The target is a helix-turn-helix DNA binding domain protein from Lumosvirus.

Target sequence: MSITLDDARADLSDKIEEGTECPCCGQFAKVYRVKFPATAVKLMIEMLKQHRNGVQWVHAPTAGPPGGNPVKARHWGLIEPMPDAVREDGSKRVGLWRLTTNGYAFVRGMLNVPKYANLFNNECLGLDASEGYVSAEEALGHNFNYRELMAGV

Starting nanobody binder, numbered sequentially along the chain: QVQLVESGGGSAQPGGSLRLSCAVSGSISGDYLVGWFRQAPGKQRELVARIFSPLGFINYADSVKGRFTISRDNGWNTVYLQSNSLKPEDSAVYYCNVFYVEDPGYEAYYYWGQGTQVTVSS

Structure prediction before any mutation:
Amino acid sequence: MSITLDDARADLSDKIEEGTECPCCGQFAKVYRVKFPATAVKLMIEMLKQHRNGVQWVHAPTAGPPGGNPVKARHWGLIEPMPDAVREDGSKRVGLWRLTTNGYAFVRGMLNVPKYANLFNNECLGLDASEGYVSAEEALGHNFNYRELMAGV
Amino acid sequence: QVQLVESGGGSAQPGGSLRLSCAVSGSISGDYLVGWFRQAPGKQRELVARIFSPLGFINYADSVKGRFTISRDNGWNTVYLQSNSLKPEDSAVYYCNVFYVEDPGYEAYYYWGQGTQVTVSS
């Protein structure tokens, strides 16, 4: 049985939410629904502390907690990477981020965000509020004390 | 600088509807939030609804969920609050608000309109 490219695209589109193998290349393709991570909140609080001390661009690998992927907050529009950062020797600066206005508002409890993002190949297809919105304190969860962390801000 | 002009307030009977508008003029670099707040006599000003300018997701106060809808035009020149199933406790002065932060130090800036009165008869 042969499958045309158009037939393969239609089949993949119908099944991508549950996950399926691409009929053209055989790689597994799936949309991942990703919950807003607690590690992102920790990173953003530290970024706010550094911003208040005049550090405009924060090195996320150093500022964030070990483990996890706290820069997933970018999918919610809460942080942004430094554009085209290059050192004087021509090497590219990596890992530099800052809070957006919405990131500031979220960390300060002024904005709640959709609890999930839908990702495909690390690209955000959209935010998913079907299970509601979450505050920074709620997303941080039981392992951390939001009020204590924000006291040094 | 940013200027905000509210309109569309007035009187309504319980169960009625009003559509509030906020004309937003001036320039803002970067992203920002636009929202509606309200203040009844003797009460603190409270958030009603807020929308994020580039992505368009929305926060509502619990007291208005399912009854009020915030929306905007494509150019973000006007933000609307469609207020349905109005109750006497919705009576307040409604304010449009723009919020953003600027470098350095991430100073917060708020711009407010003059407000528009909504009165729902008891």
């Amino acid at each position: 049985m042969s499958i045309t490219l158009d037939d393969a695209r239609a089949d993949l589109s119908d099944k991508i939410e549950e996950g399926t193998e691409c009929p053209c290349c055989g790689q597994f393709a799936k949309v991942y629904r990703v919950k807003f991570p607690a590690t992102a909140v920790k990173l953003m609080i530290e970024m706010l502390k550094q911003h208040r001390n005049g550090v405009q661009w924060v090195h996320a690998p150093t500022a964030g907690p070990p483990g996890g992927n706290p820069v997933k907050a970018r999918h919610w529009g809460l942080i942004e990477p430094m554009p085209d950062a290059v050192r004087e020797d021509g090497s590219k600066r990596v890992g530099l981020w800052r809070l957006t206005t919405n990131g500031y508002a979220f960390v300060r409890g002024m904005l709640n965000v959709p609890k999930y993002a839908n990702l495909f190949n690390n690209e955000c297809l959209g935010l998913d509020a079907s299970e509601g919105y979450v505050s920074a304190e709620e997303a941080l969860g039981h392992n951390f004390n939001y009020r204590e962390l924000m006291a040094g801000v | 600088q940013v200027q905000l002009v509210e309109s569309g307030g007035g009187s309504a009977q319980p169960g009625g509807s009003l559509r509030l508008s906020c004309a937003v003029s001036g320039s803002i670099s970067g992203d920002y939030l636009v929202g509606w707040f309200r203040q009844a006599p003797g009460k603190q000003r409270e958030l009603v609804a807020r929308i994020f300018s580039p992505l368009g997701f929305i926060n509502y106060a619990d007291s208005v969920k399912g009854r009020f809808t915030i929306s905007r035009d494509n150019g973000w020149n006007t933000v609307y609050l469609q207020s349905n199933s109005l109750k006497p406790e919705d009576s307040a002065v409604y304010y449009c608000n723009v919020f953003y932060v600027e470098d350095p130090g991430y100073e917060a800036y708020y711009y407010w309109g003059q407000g528009t009165q909504v009165t729902v008869s008891s």

The structures and binding effects described here were computed, and none was measured.

## Step 1: Leu33 and Phe52

Binder Leu33 in CDR1 was mutated to Val, and Phe52 in CDR2 to Leu. Leu33 had only grazed target Thr101, Asn102, Ala105 and Leu111, while Phe52 had rested against Asn102. The variant scored below the starting design and was dropped. It could not be placed reliably on the target. Both side chains became smaller, which may have loosened the fit, but their effects could not be separated.

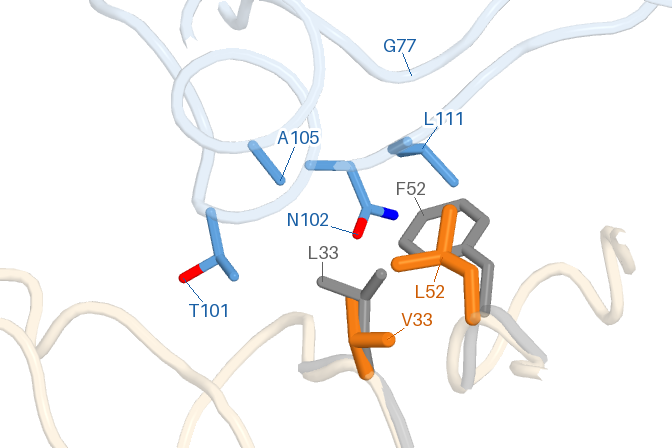
Binder Leu33 to Val and Phe52 to Leu, overlaid on the earlier pose near target Thr101, Asn102, Ala105 and Leu111, with old side chains gray, new ones orange and target residues blue. The close-ups each come from a single predicted structure, whose polar contacts are dashed; the text counts only contacts that most of the models share.

## Step 2: Phe57

The mutation was Phe57 to Asp in CDR2, where the ring had lain against target Leu111, Val113, Pro114 and Leu127. Predicted binding was weaker, and the parent sequence was retained. No dependable pose emerged. A short, charged carboxylate was probably a poor match for this hydrophobic patch, where it would shed water without finding a partner.

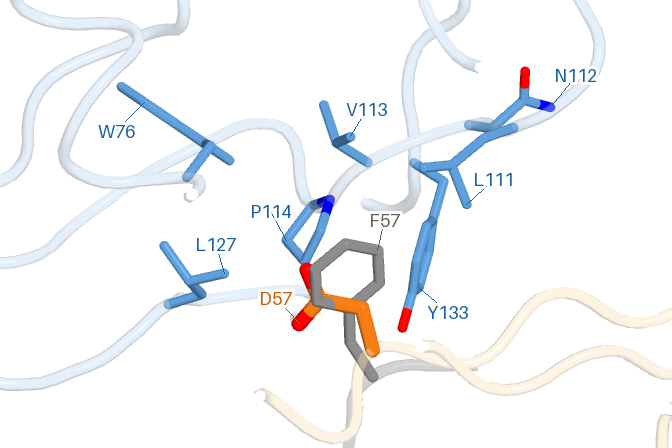
Binder Phe57 to Asp, overlaid on the earlier pose near target Leu111, Val113, Pro114 and Leu127.

## Step 3: Ala108

Ala108 in CDR3, which had just brushed target Tyr104, was changed to Pro. Predicted affinity rose sharply, and the variant became the parent sequence.

Pro108 sat against Tyr104. Proline pairs well with aromatic rings and restricts the backbone, so it may have both filled the contact and steadied CDR3. Binder Leu33 gained contact with target Ala105, and binder Pro104 with target His51. The gain came despite some losses, including the salt bridge from binder Asp103 to target Arg98 and the contact of binder Tyr106 with His51.

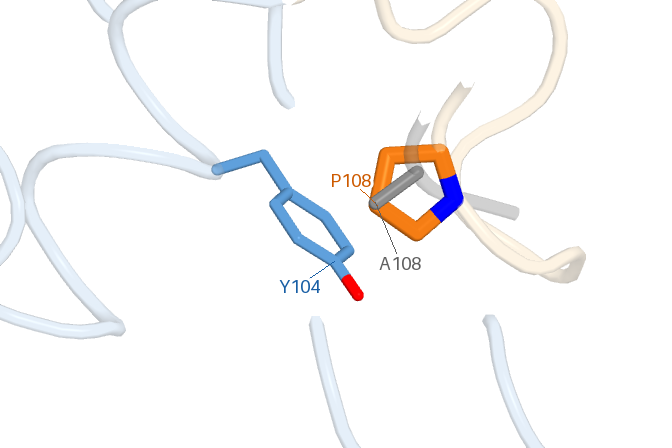
Binder Ala108 to Pro beside target Tyr104.

## Step 4: Gly30 and Ile58

This step combined Gly30 to Ser in CDR1 with Ile58 to Ala in CDR2. Gly30 had made no lasting contact, and Ile58 had only skimmed target Tyr133. The pair scored far above the parent sequence, and both mutations were carried forward.

Ser30 also stayed clear of the target, but the backbone of Ala58 hydrogen-bonded to Tyr133. Binder Phe52 reached target Val113 and Tyr133, Phe57 traded Val113 for Ala129, and Leu33 left Ala105. A smaller residue at 58 may have let CDR2 settle differently, although Ser30 could have contributed too.

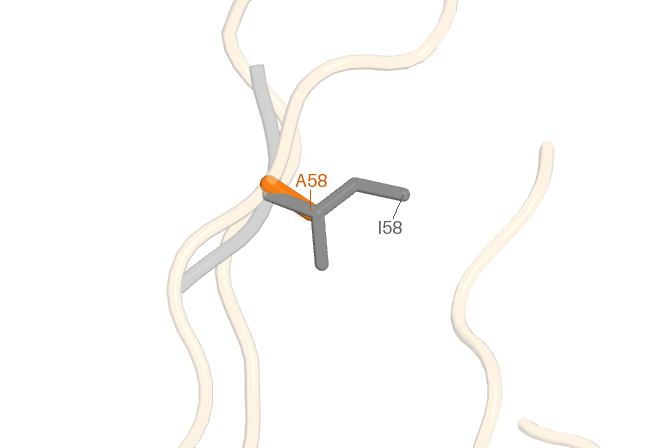
Binder Ile58 to Ala, with no target residue near enough to be drawn.

## Step 5: Asn59

Asn59 in CDR2 was replaced by Leu. The asparagine had lain against target Asn112 and hydrogen-bonded to its backbone. The mutation was predicted to be very harmful and was discarded.

Leu59 touched target Leu111 instead, while binder Phe52 lost Val113 and Tyr133, and Phe57 lost Ala129. Leucine is close to asparagine in size, but its side chain cannot hydrogen-bond. The amide had probably held CDR2 in register with this target loop.

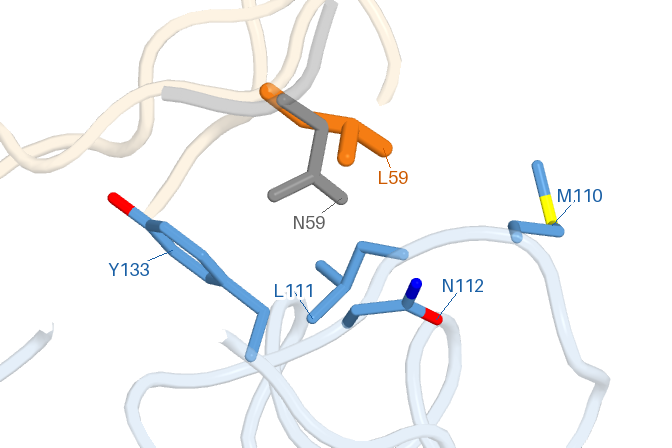
Binder Asn59 to Leu near target Met110, Leu111, Asn112 and Tyr133.

## Step 6: Leu33 and Phe57

Binder Leu33, then against target Thr101, became Ile. Phe57, which had spanned target Pro114, Leu127, Ala129 and Tyr133, became Val. Predicted affinity fell, so neither mutation was kept.

Ile33 still met Thr101, but Val57 reached only Pro114. The pose shifted, bringing binder Asp31 against target Thr100 and Thr101 and taking Phe52 away from Val113 and Tyr133. Valine was likely too small to cover the patch, though this pair alone could not establish that.

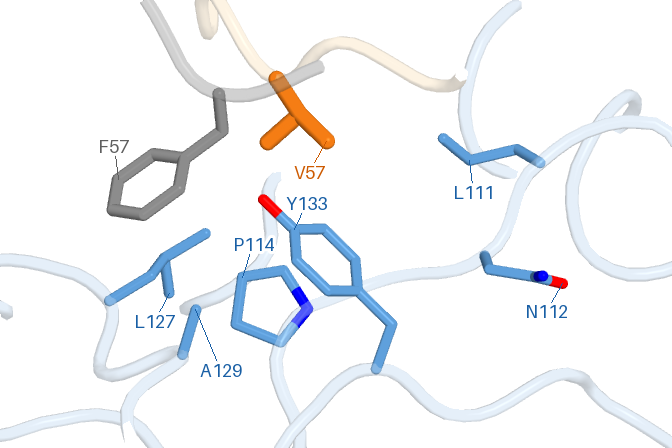
Binder Phe57 to Val near target Pro114, Leu127, Ala129 and Tyr133.

## Step 7: Phe99 and Pro104

Two CDR3 mutations were made, Phe99 to Asp and Pro104 to Glu. Phe99 had nestled among target Thr101, Tyr104 and Met110, and Pro104 had leaned on target His51. The variant scored far below the parent sequence and was rejected. Its position on the target was uncertain. Either mutation could have been responsible, since each put a negative charge where a nonpolar ring had made contact.

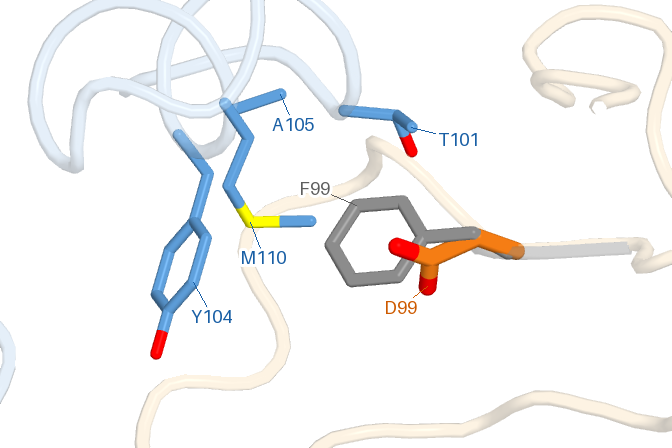
Binder Phe99 to Asp, overlaid on the earlier pose near target Thr101, Tyr104, Ala105 and Met110.

## Step 8: Asn59 and Phe99

Asn59 to Leu was paired with Phe99 to Ile, changing the binder's partner for target Asn112 and the ring among Thr101, Tyr104 and Met110. Predicted binding was much weaker, and the parent sequence stood.

Leu59 met target Tyr133, Ile99 kept only Met110, and binder Arg50 lost its hydrogen bond to the Met110 backbone. Because Leu59 alone had been predicted to be very harmful, the cost of Ile99 remained unclear.

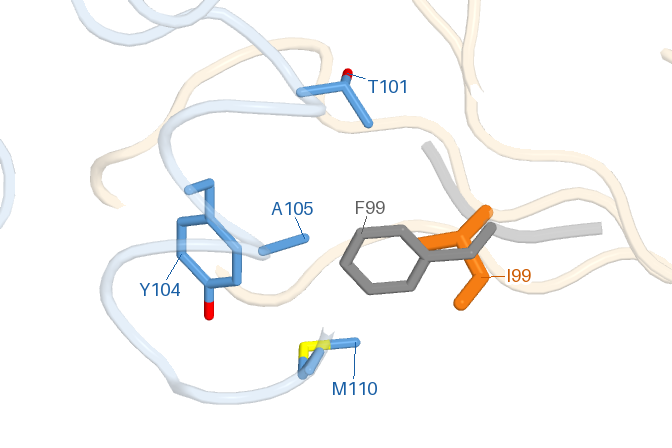
Binder Phe99 to Ile near target Thr101, Tyr104, Ala105 and Met110.

## Step 9: Phe52

Phe52 to Leu was tested alone. In this parent sequence, the ring had touched target Leu111, Val113, Pro114 and Tyr133. Predicted affinity was essentially unchanged, and the mutation was not adopted.

Leu52 retained only Leu111, but binder Leu55 picked up target Trp76 and Leu127, perhaps in compensation. An aromatic ring at 52 appeared dispensable in this background.

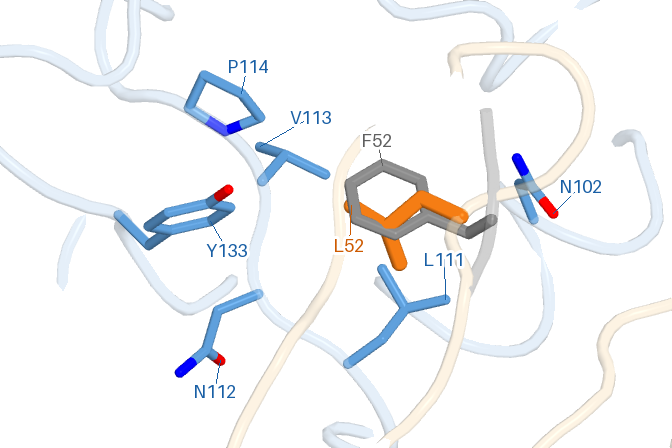
Binder Phe52 to Leu near target Leu111, Val113, Pro114 and Tyr133.

## Step 10: Leu33

Binder Leu33, in contact with target Thr101, was changed to Ile. The swap was predicted to be harmless but offered no clear gain, so Leu stayed.

Ile33 touched Thr101 and Leu111, and binder Arg50 came to rest against target Met110. The site seemed to accept either of these equally sized hydrophobic residues. This also pointed to Val57 as the cause of the decline in step 6.

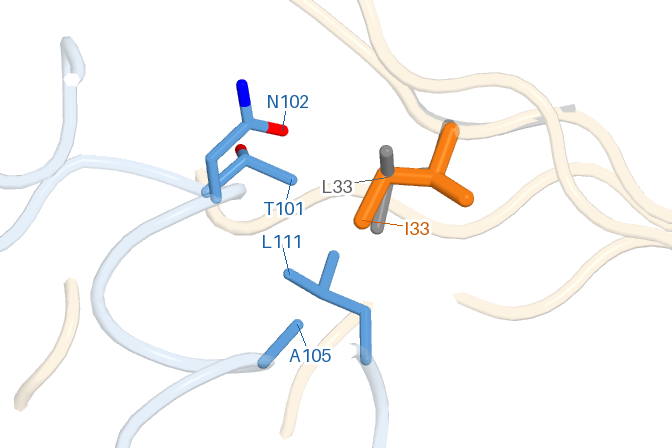
Binder Leu33 to Ile near target Thr101, Asn102, Ala105 and Leu111.

## Step 11: Tyr32 and Gly105

Tyr32 in CDR1 became Arg, and Gly105 in CDR3 became Ser. Tyr32 had no persistent contact, while Gly105 had grazed target His51 and Arg52. Together they were predicted to be helpful, and both entered the parent sequence.

Arg32 only brushed target Thr101. Ser105 settled against target Gly54, and binder Asp103 met and hydrogen-bonded to Gln56, while Leu33 lost Thr101 and Phe52 lost Tyr133. A small polar side chain may have helped seat CDR3 on this target loop, but neither mutation was tested alone.

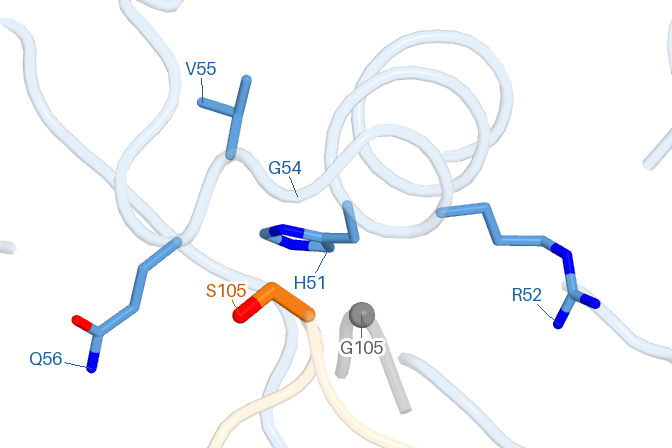
Binder Gly105 to Ser near target His51, Arg52, Gly54, Val55 and Gln56.

## Step 12: Arg50 and Phe99

The mutations were Arg50 to Val in CDR2 and Phe99 to Ile. Arg50 had hydrogen-bonded to the backbone of target Met110, and Phe99 had contacted Thr101, Tyr104 and Met110. Predicted affinity fell steeply, and the variant was set aside.

Val50 made no lasting contact, Ile99 only skimmed Thr101 and Met110, and binder Phe57 lost Ala129. Weakening both holds on Met110 at once plausibly explained the drop.

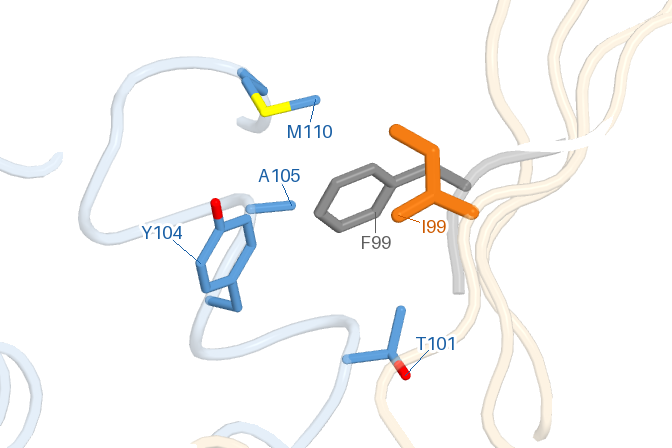
Binder Phe99 to Ile beside target Thr101, Tyr104, Ala105 and Met110.

## Step 13: Tyr106

Tyr106 in CDR3, which had no stable target contact in this parent sequence, was mutated to Phe. The variant scored below the parent and was not kept.

Phe106 lay against target His51, Leu99 and Tyr104, and binder Asp31, Leu55 and Tyr100 also gained contacts. However, binder Pro104 lost target His51 and Arg98, and Phe57 lost Ala129. The ring may have displaced Pro104, but the contacts did not clearly account for the result.

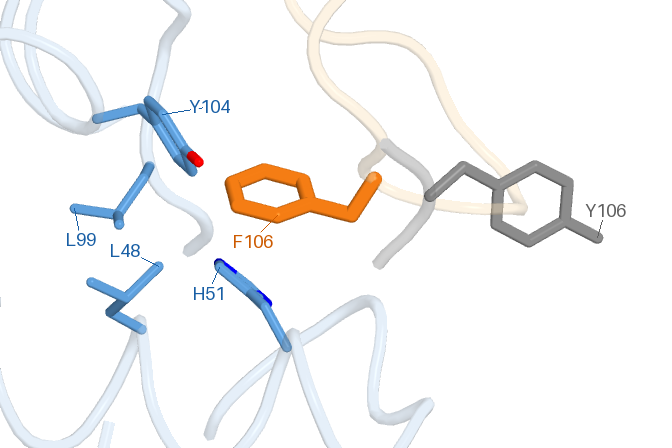
Binder Tyr106 to Phe near target Leu48, His51, Leu99 and Tyr104.

## Step 14: Arg50 and Tyr110

Binder Arg50, hydrogen-bonded to the backbone of target Met110, was changed to Phe. Tyr110 in CDR3, lightly touching the same methionine, was changed to Met. The combination was predicted to be harmful, leaving the parent sequence in place.

Both new side chains merely grazed target Met110, and binder Phe57 lost Ala129 and Tyr133. As with Val50, the hydrogen bond was gone, suggesting that nonpolar bulk could not replace it, though position 110 may have shared the blame.

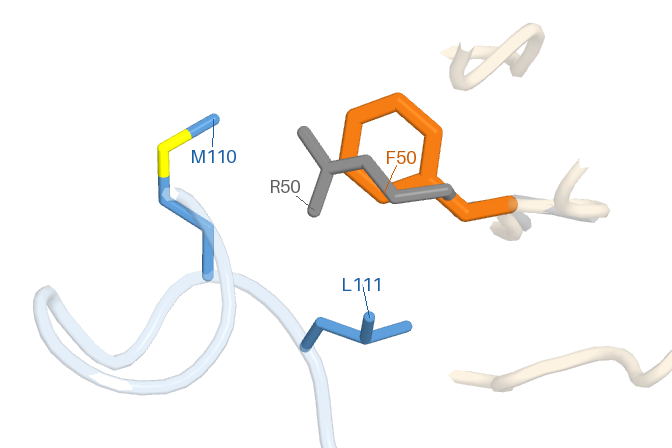
Binder Arg50 to Phe near target Met110 and Leu111.

## Step 15: Asp31 and Phe99

Asp31 to Asn in CDR1 was combined with Phe99 to Arg. The Asp31 backbone had hydrogen-bonded to target Thr101, and Phe99 had sat among Thr101, Tyr104 and Met110. Predicted binding was far weaker, and both were dropped.

No trustworthy pose was found. Asn could in principle keep a backbone bond, so the charge introduced at the largely nonpolar site around position 99 was the likelier cause.

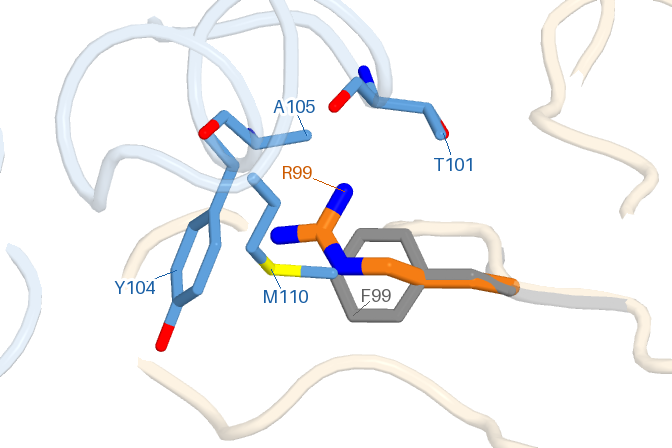
Binder Phe99 to Arg, overlaid on the earlier pose near target Thr101, Tyr104, Ala105 and Met110.

## Step 16: Glu107 and Pro108

In CDR3, Glu107 became Trp and Pro108 became Ile. Glu107 had no regular partner, and Pro108 had rested on target Tyr104. The pair scored far below the parent sequence and was discarded.

Trp107 found no partner either, and Ile108 still touched Tyr104. Binder Asp103 lost its hydrogen bond to target Gln56, and Phe57 lost Ala129. Proline's backbone restraint may have mattered beyond its contact, although the bulky Trp could also have disturbed the loop.

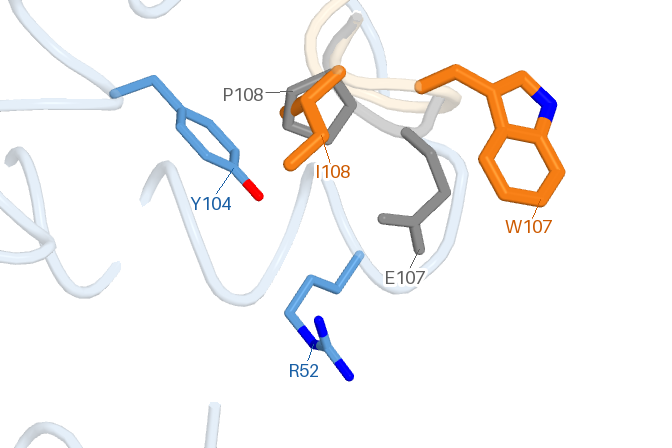
Binder Glu107 to Trp and Pro108 to Ile near target Arg52 and Tyr104.

## Step 17: Leu33 and Glu102

Binder Leu33, now against target Leu111, was mutated to Asn. Glu102 in CDR3, marginally touching target Arg98, was mutated to Trp. A large fall in predicted affinity followed, and neither was retained.

Asn33 hydrogen-bonded to target Asn102, Trp102 made no lasting contact, and binder Asp103 regained its salt bridge to Arg98. Meanwhile, the hydrogen bonds from binder Asp31 to Thr101 and Arg50 to Met110 disappeared. The new polar contacts apparently did not offset these losses and the missing hydrophobic contact at 33.

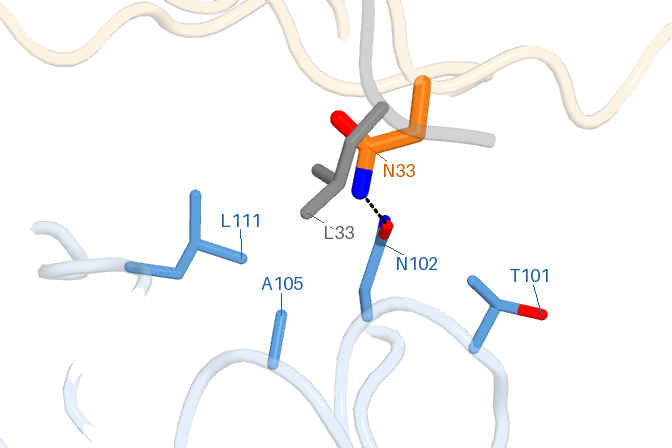
Binder Leu33 to Asn near target Thr101, Asn102, Ala105 and Leu111.

## The resulting design and the target's preferences

The best design came from step 11 and carried Gly30 to Ser, Tyr32 to Arg, Ile58 to Ala, Gly105 to Ser and Ala108 to Pro. It scored far above the start, with a confidently predicted interface.

Final sequence: QVQLVESGGGSAQPGGSLRLSCAVSGSISSDRLVGWFRQAPGKQRELVARIFSPLGFANYADSVKGRFTISRDNGWNTVYLQSNSLKPEDSAVYYCNVFYVEDPSYEPYYYWGQGTQVTVSS

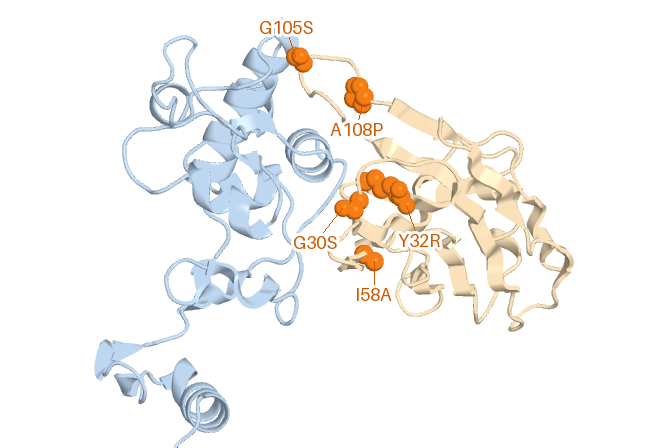
The final complex, with the target pale blue, the binder pale orange and side chains that differ from the start as orange spheres.

The predictions favor nonpolar cover for the target helix bearing Thr101 and Tyr104, supplied by binder Phe99, Val101 and Pro108. Proline at 108 was the only mutation predicted to help on its own. Every replacement of Phe99 accompanied a large decline, though always with a second mutation. They also favor a large hydrophobic ring at binder 57 across target Pro114, Leu127, Ala129 and Tyr133. Near target Leu111, binder 33 tolerated Leu or Ile, and 52 tolerated Phe or Leu.

Against the exposed backbone of target Met110 and Asn112, the predictions favor hydrogen-bonding side chains at binder Arg50 and Asn59, with firmer evidence for Asn59. Small residues at binder 58 and 105 belonged to favorable pairs, with Ser105 and Asp103 meeting the target loop at Gly54 and Gln56.

The predictions disfavor charge at binder 57 or 99, a small side chain at 57, and nonpolar replacements at 50 or 59. Trp at 102 or 107 found no partner, and even the added contacts of Phe106 came with weaker predicted binding.